# Editing a minibinder against a Chloroflexota Nudix hydrolase domain

How can a small helical protein hold on to a surface of strands, helices and loops that mixes greasy side chains with polar groups? Burying hydrocarbon is generally favourable, but each polar group taken out of water needs a new partner, and everything must fit. Here that surface belongs to a Nudix hydrolase domain-containing protein from Chloroflexota.

Target sequence: MPQRDIRYQAAIVRDHHVLLVKVYDRTNGHQFWIFPGGGREPDEDAEACVRREVHEETSLTVIVERLLWVTPDIPEGGYTWLHTYLCRVVTGEARPGSDPDDAHDELATIRDVAWFDLRDPAQWNPELAAAKATPPLLHQLRSLLGYAS

Starting binder, 75 residues: MKSEAYKKAERRLREILRKYPDDKNAKRFAKLLLQFLDTLDEIEDEEDKEYFLEGVQSIIEKFENGDLDVDAFLQ

Co-folded model of the target and the binder:
Amino acid sequence: MPQRDIRYQAAIVRDHHVLLVKVYDRTNGHQFWIFPGGGREPDEDAEACVRREVHEETSLTVIVERLLWVTPDIPEGGYTWLHTYLCRVVTGEARPGSDPDDAHDELATIRDVAWFDLRDPAQWNPELAAAKATPPLLHQLRSLLGYAS
Amino acid sequence: MKSEAYKKAERRLREILRKYPDDKNAKRFAKLLLQFLDTLDEIEDEEDKEYFLEGVQSIIEKFENGDLDVDAFLQ
């Protein structure tokens, strides 16, 4: 499978919380919290990709509001770049995508979804706090949305 | 303290803004990367900061050499 260049991912914000997914990577056994997202399909634009990946991974239907930032992916990641979009929930309850399909059999599984309070990073669980890529992006989100003091 | 590499990346991005004032995609590219540079101080691990900065330097170089499809990158 060719390496994907850009991961299109969602900062889904509701009631002062952002939604993350916990991914289990079968190739190395690691788990980590990240923004829901993935790679674009052929003929799919970036916003359609974000909506599709969010629905597949979290069961939510969202509106994509705007591109927040572009960043390099971490060395352990499967992409070169991460493009993060601000999203708002239209319908649904967040829960892990449970339908096994060929995409999930390839290398990764959604193990959990959770809302993290943007107002109080001290309460984020230790597993999130220890991740390399996600906490800096969450602090960036806090700054952009006015939660950083 | 901002490193020499950080300062160089920032200067190169601001030069893009100055050099291409009528190119909306070049300006958006530079502004998005400058926004990311502003948040690097929130990363406590110096090795991680350096890694992210190297990625920024790499994409700036692609832009400067004409090797980046900016519209595709920003899509």

Every structure, gain, loss and neutral effect below is computed rather than measured. Each step edits the binder and compares the result with the reference, the best design so far.

## Step 1: p.Leu32Tyr

Q: Is any binding benefit predicted from p.Leu32Tyr?

A: No benefit, no harm, so the starting design remains the reference. It has no reliably modelled position on the target, and an aromatic ring here in binder helix 2 does not supply one.

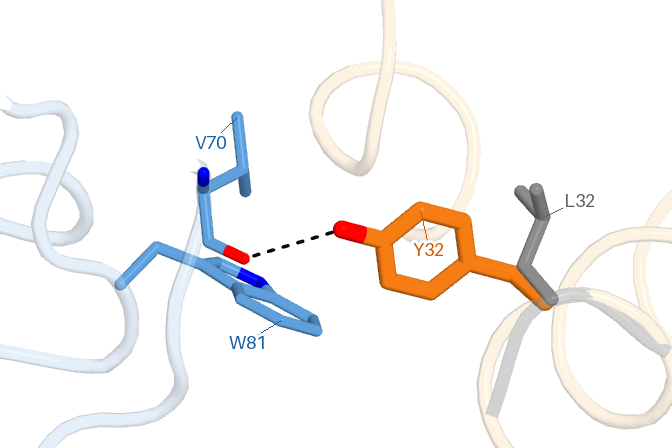
p.Leu32Tyr near target Val70 and Trp81, with the old binder laid onto the new pose; close-ups show old side chains in gray, new ones in orange and target residues in blue. In every panel, a dashed line is a polar contact in that particular model; a bond that most other predictions lack is treated as absent in the text.

## Step 2: p.Leu32Trp

Q: Does p.Leu32Trp favour or disfavour modelled binding?

A: It disfavours it and is dropped. Tryptophan offers a still larger ring, but with neither complex placed reliably, contacts cannot explain the decline.

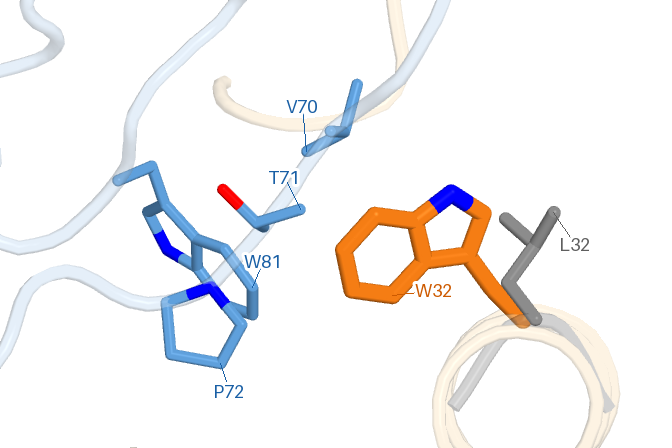
p.Leu32Trp near target Val70, Thr71, Pro72 and Trp81, with the old binder laid onto the new pose.

## Step 3: p.Ile59Asn

Q: Is p.Ile59Asn likely to strengthen binding?

A: No, it is predicted to weaken it, and Ile59 stays. The pose is uncertain both before and after. Replacing hydrocarbon with an amide in binder helix 3 may remove useful nonpolar surface.

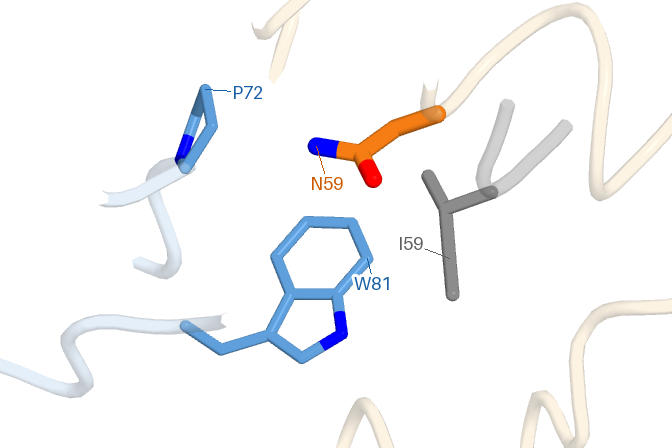
p.Ile59Asn with target Pro72 and Trp81.

## Step 4: p.Asp48Ile

Q: How does p.Asp48Ile fare against the reference?

A: It fares better in prediction and becomes the reference. The binder now takes a defined position, with Ile48 of helix 3 resting against target Lys132 and Pro136. The proline ring and the lysine's hydrocarbon stem plausibly suit isoleucine better than a short carboxylate that is costly to bury.

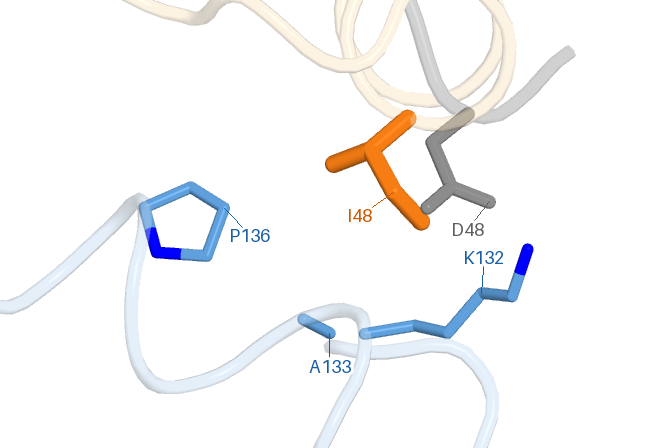
p.Asp48Ile with target Lys132, Ala133 and Pro136.

## Step 5: p.Phe52Leu

Q: Is p.Phe52Leu a predicted gain-of-affinity edit?

A: No, it reduces modelled affinity and is set aside. In binder helix 3, Phe52 spans target Pro72 and Leu137, while leucine reaches only Pro72. Binder Ile48 also leaves target Pro136, and binder Tyr51 loses a hydrogen bond to the backbone of target Asp73. In this setting, the smaller side chain seems to loosen its neighbours.

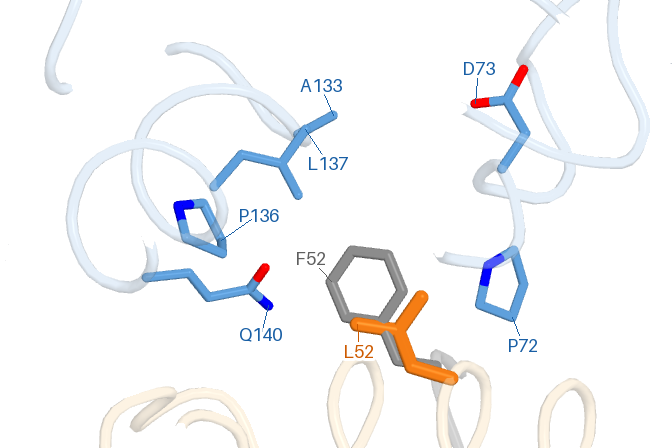
p.Phe52Leu with target residues including Pro72, Asp73, Pro136 and Leu137.

## Step 6: p.Ile59Val

Q: Does p.Ile59Val tend to improve or spoil predicted binding?

A: It tends to spoil it, so the reference stands. Both side chains touch target Trp81, and the backbone of binder Phe73 even gains a hydrogen bond to target His83. The contacts offer no clear cause, though valine, one carbon smaller, may cover the indole less well.

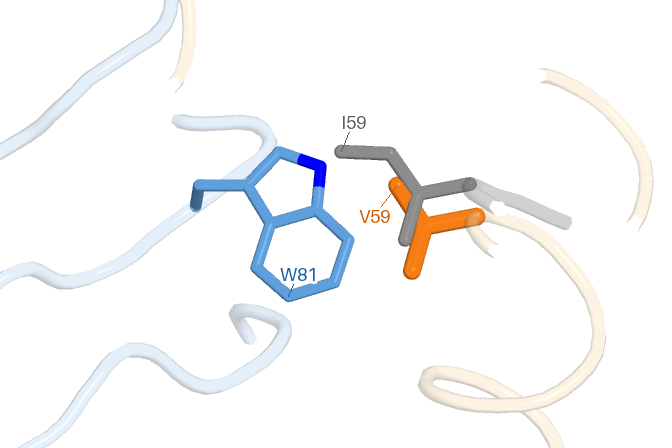
p.Ile59Val with target Trp81.

## Step 7: p.Glu47Ala

Q: Any predicted binding benefit from p.Glu47Ala?

A: None. It is a liability and is discarded. Glu47, in binder helix 3, forms a salt bridge with target Lys132. Alanine cannot, and the pose becomes uncertain, suggesting that the charge pair helps locate this version of the binder.

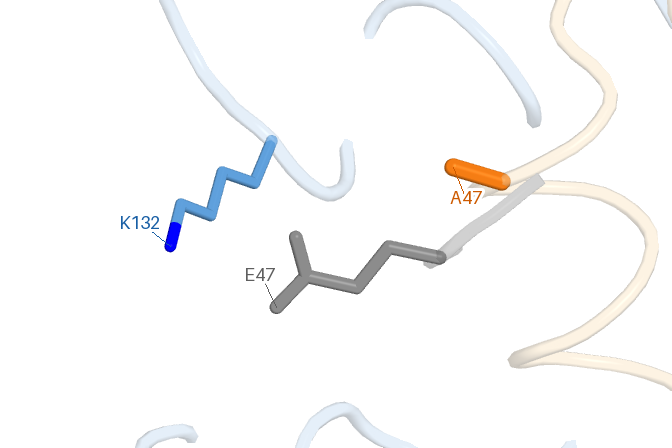
p.Glu47Ala with target Lys132.

## Step 8: p.Ile48Val

Q: Is p.Ile48Val expected to favour or disfavour binding?

A: It does neither in the model, and Ile48 stays. Valine still touches target Lys132 but misses Pro136, while binder Phe52 loses target Leu137. Those particular contacts appear dispensable as long as a branched nonpolar residue lies beside the lysine.

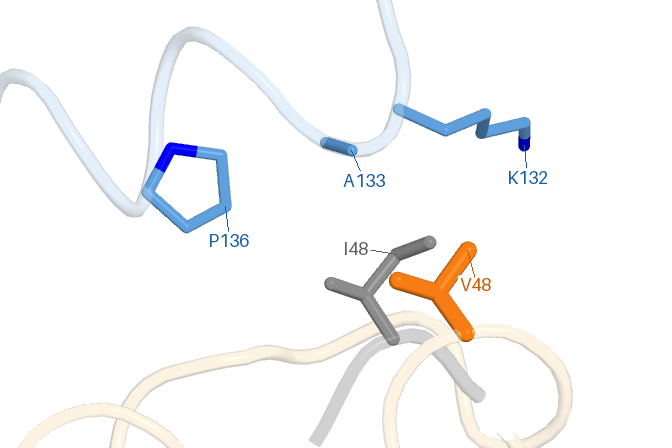
p.Ile48Val with target Lys132, Ala133 and Pro136.

## Step 9: p.Thr39Gln, p.Ile59Phe and p.Phe73Trp

Q: Are p.Thr39Gln, p.Ile59Phe and p.Phe73Trp together likely to strengthen binding?

A: No, they are predicted to weaken it greatly, and none is kept. In the reference, Thr39 of helix 2 touches and hydrogen-bonds to target Gln140, while Ile59 and helix 4's Phe73 both lie against target Trp81. The variant has no dependable pose. All three replacements are larger, so crowding is plausible, but no single edit can be blamed.

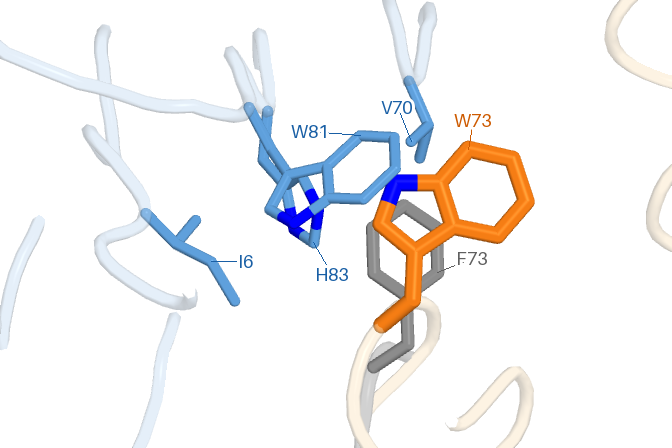
p.Phe73Trp with target Ile6, Val70, Trp81 and His83.

## Step 10: p.Leu33Gln, p.Thr39Asn and p.Phe73Ile

Q: How does a variant with p.Leu33Gln, p.Thr39Asn and p.Phe73Ile compare with the reference?

A: It fares far worse in prediction and is rejected. The edits alter helix 2's contacts with target Val70 (from Leu33) and Gln140 (from Thr39), and remove the ring that meets target Trp81. No reliable pose remains. Lost nonpolar surface may be responsible, though the effects cannot be separated here.

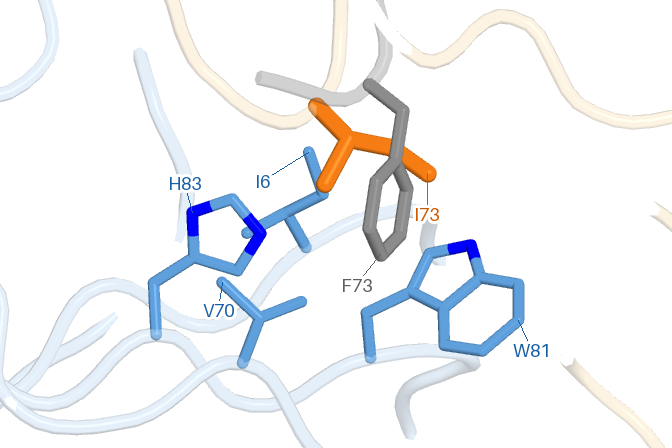
p.Phe73Ile with target Ile6, Val70, Trp81 and His83.

## Step 11: p.Leu32Met, p.Glu42Tyr and p.Phe52Leu

Q: Do p.Leu32Met, p.Glu42Tyr and p.Phe52Leu make a predicted gain-of-affinity combination?

A: Yes, modelled affinity improves, and all three enter the reference. Flexible Met32 keeps leucine's contacts with target Leu67 and Val70 and adds Trp69. Further along helix 2, Tyr42 exchanges glutamate's hydrogen bond to target Ser143 for packing against target Pro136 and His139. Leu52 meets target Pro72 and Ile74.

Contacts elsewhere shift both ways: binder Val56 gains target Pro72 and binder Phe73 gains target His83, while binder Leu33 leaves target Val70. Broader nonpolar coverage may explain the gain, but no edit earns individual credit. Since p.Phe52Leu alone was unfavourable, it is either offset by its companions or better suited to the new setting.

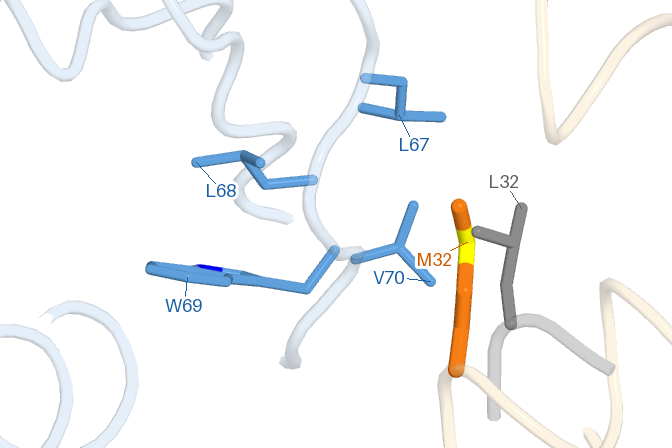
p.Leu32Met with target Leu67, Leu68, Trp69 and Val70.

## Step 12: p.Tyr51Phe, p.Leu52Gly and p.Gly55Asp

Q: Do p.Tyr51Phe, p.Leu52Gly and p.Gly55Asp tend to improve or spoil modelled binding?

A: They spoil it badly and are dropped. In the reference's helix 3, Tyr51 covers target Ile74 and Pro75, Leu52 meets target Pro72 and Ile74, and Gly55 grazes target Pro72 and Trp81. The variant cannot be placed reliably. Glycine at 52 removes packing and may weaken the helix, while aspartate brings charge near nonpolar rings; either could contribute.

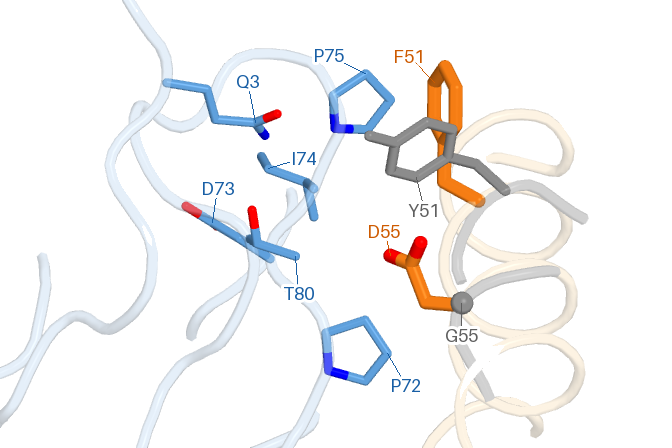
p.Tyr51Phe and p.Gly55Asp near target residues including Pro72, Ile74 and Pro75, with the variant laid onto the earlier design's pose.

## Step 13: p.Lys24Glu

Q: Is any binding benefit expected from p.Lys24Glu?

A: Neither benefit nor harm is predicted, and Lys24 stays. This helix 2 position makes no lasting target contact with either charge, which probably explains its tolerance. The backbone of binder Gln35 loses a hydrogen bond to target Gln140 without evident cost.

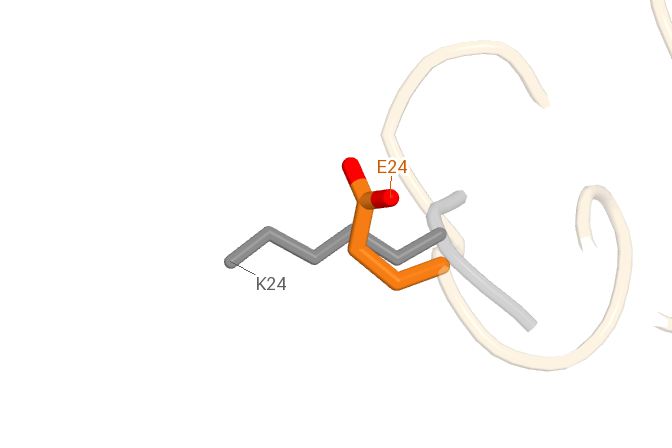
p.Lys24Glu, with no target residue near enough to draw.

## Step 14: p.Leu33Gln

Q: Does p.Leu33Gln alone favour or disfavour predicted binding?

A: It disfavours it and is not retained. Leu33, now against target Trp81, gives way to an amide that hydrogen-bonds to the backbone of target Val70. Binder Met32 loses target Val70, and binder Phe73 loses target His83. The new bond apparently cannot repay the lost packing.

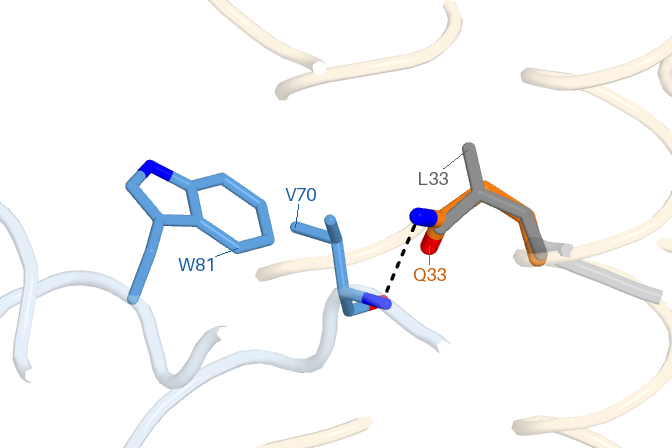
p.Leu33Gln with target Val70 and Trp81.

## Step 15: p.Ile43Leu, p.Asp67Glu and p.Phe73Ile

Q: Are p.Ile43Leu, p.Asp67Glu and p.Phe73Ile likely to strengthen binding?

A: No, a large weakening is predicted, and the reference stands. In the binder's loops, Leu43 keeps target Pro136 and adds Lys132, while position 67 has no consistent contact either way. Phe73 lies against target Val70, Trp81 and His83, with a backbone hydrogen bond to His83; isoleucine retains only the His83 packing. Helix 2 contacts also rearrange. The missing ring is a suspect, though this combination cannot isolate it.

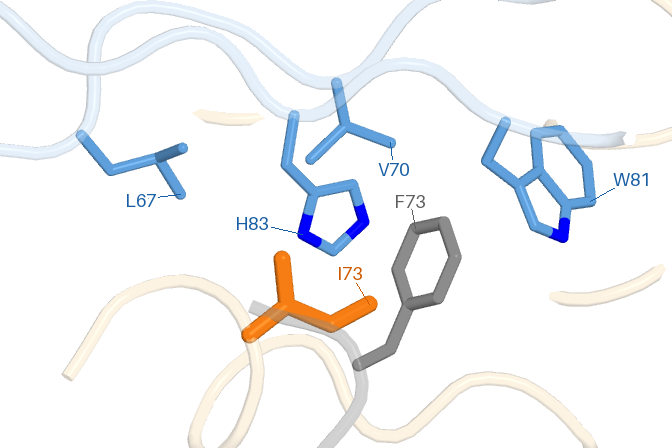
p.Phe73Ile with target Leu67, Val70, Trp81 and His83.

## Step 16: p.Phe73Ile

Q: How does p.Phe73Ile by itself fare against the reference?

A: It fares far worse in the model, so Phe73 stays. Isoleucine only brushes target Leu67, Val70 and His83, and binder Leu33 also loses target Trp81. This edit alone could account for the decline in step 15. Being nonpolar is apparently insufficient: the site seems to need phenylalanine's reach and flat face.

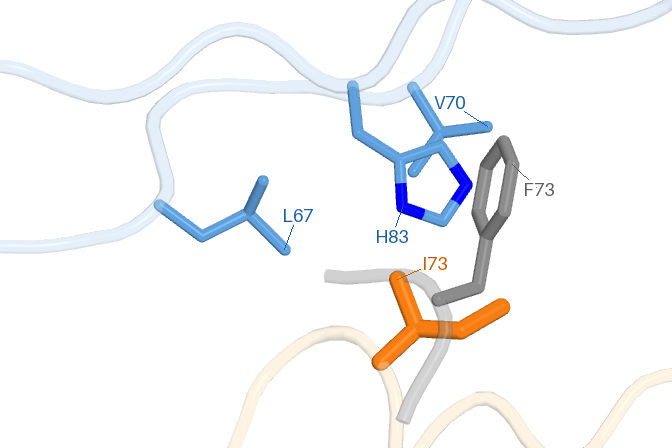
p.Phe73Ile near target Leu67, Val70 and His83, with the old binder laid onto the new pose.

## Step 17: p.Phe36Ser

Q: Is p.Phe36Ser a predicted gain-of-affinity edit?

A: Yes, modelled affinity improves greatly, making this the reference. Phe36 of helix 2 lies on target Thr71 and Pro72, whereas serine hydrogen-bonds to the backbone of target Val70. Binder Gln35 gains a hydrogen bond to the backbone of target Leu68, and binder Thr39 reaches target Thr71 and Leu137, although binder Tyr51 loses target Ile74. The ring may have been propping the helix away from a strand whose backbone a small hydroxyl can reach.

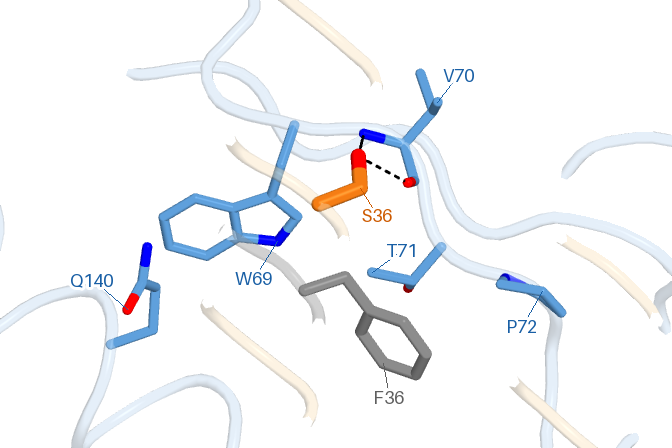
p.Phe36Ser with target Trp69, Val70, Thr71, Pro72 and Gln140.

## Step 18: p.Leu74Met

Q: Does p.Leu74Met tend to improve or spoil predicted binding?

A: It tends to spoil it, and Leu74 stays. This helix 4 leucine sits against target Leu67 and Val70, while methionine merely skims Leu67. Binder Tyr51 regains target Ile74, but binder Phe73 loses its backbone hydrogen bond to target His83. A branched side chain probably fills this spot better.

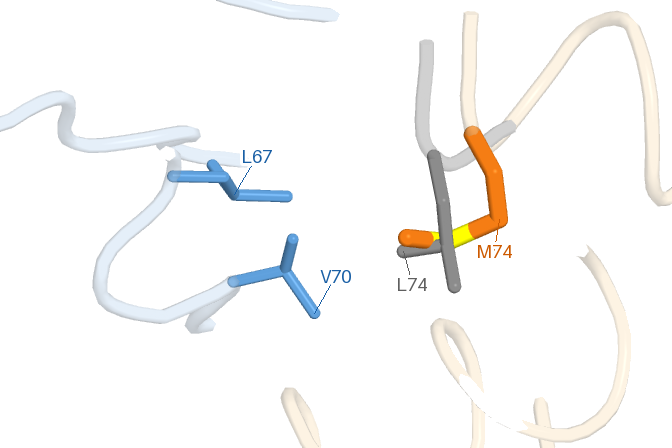
p.Leu74Met with target Leu67 and Val70.

## Step 19: p.Leu33Gln

Q: With binder Ser36 present, is any binding benefit predicted from p.Leu33Gln?

A: None. It is a severe liability and is discarded. Glutamine replaces leucine's packing on target Val70 with a hydrogen bond to that residue's backbone. Binder Ser36 and Gln35 lose their bonds to the strand, and binder Thr39 leaves target Thr71, despite new contacts elsewhere. Glutamine may compete with serine, which would explain why it costs more than in step 14.

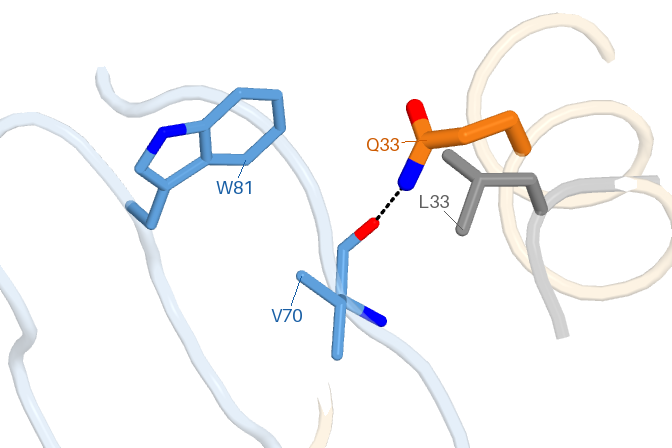
p.Leu33Gln with target Val70 and Trp81.

## The resulting design

The best design is the reference from step 17, carrying p.Leu32Met, p.Phe36Ser, p.Glu42Tyr, p.Asp48Ile and p.Phe52Leu. It is predicted to bind far better than the start and has a confidently modelled interface.

Final sequence: MKSEAYKKAERRLREILRKYPDDKNAKRFAKMLLQSLDTLDYIEDEEIKEYLLEGVQSIIEKFENGDLDVDAFLQ

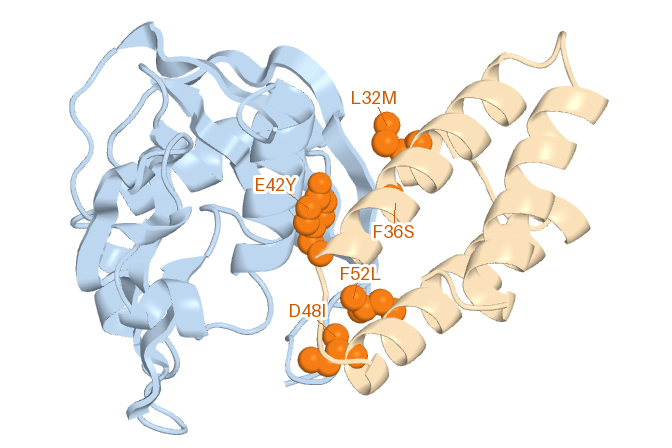
The final complex, with the target pale blue, the binder pale orange and side chains that differ from the start as orange spheres.

## What this target wants

Along the target strand from Leu67 to Thr71, the predictions favour nonpolar packing around well-placed backbone hydrogen bonds. Binder Met32, Leu33 and Leu74 supply packing, while Gln35 and the small Ser36 supply the bonds. Binder Thr39 links this strand to target Leu137 and Gln140.

At target Trp81 and His83, they favour phenylalanine at binder position 73, with isoleucine at 59 also covering the tryptophan. Binder Tyr51, Leu52 and Val56 cover the target's Pro72 to Pro75 stretch. Beside target Lys132, binder position 48 suits isoleucine or valine, and binder Tyr42 and Ile43 lie on target Pro136. Met32, Tyr42 and Leu52 are favoured only as a set.

The predictions argue against a bulky ring at binder position 36, glutamine at 33, isoleucine at 73, methionine at 74, and valine or asparagine at 59. Removing the charge of binder Glu47 is also unfavourable in the earlier design where it is tested. Overall, they favour side chains sized to let the helices sit close, with hydrogen bonds that leave neighbouring packing intact.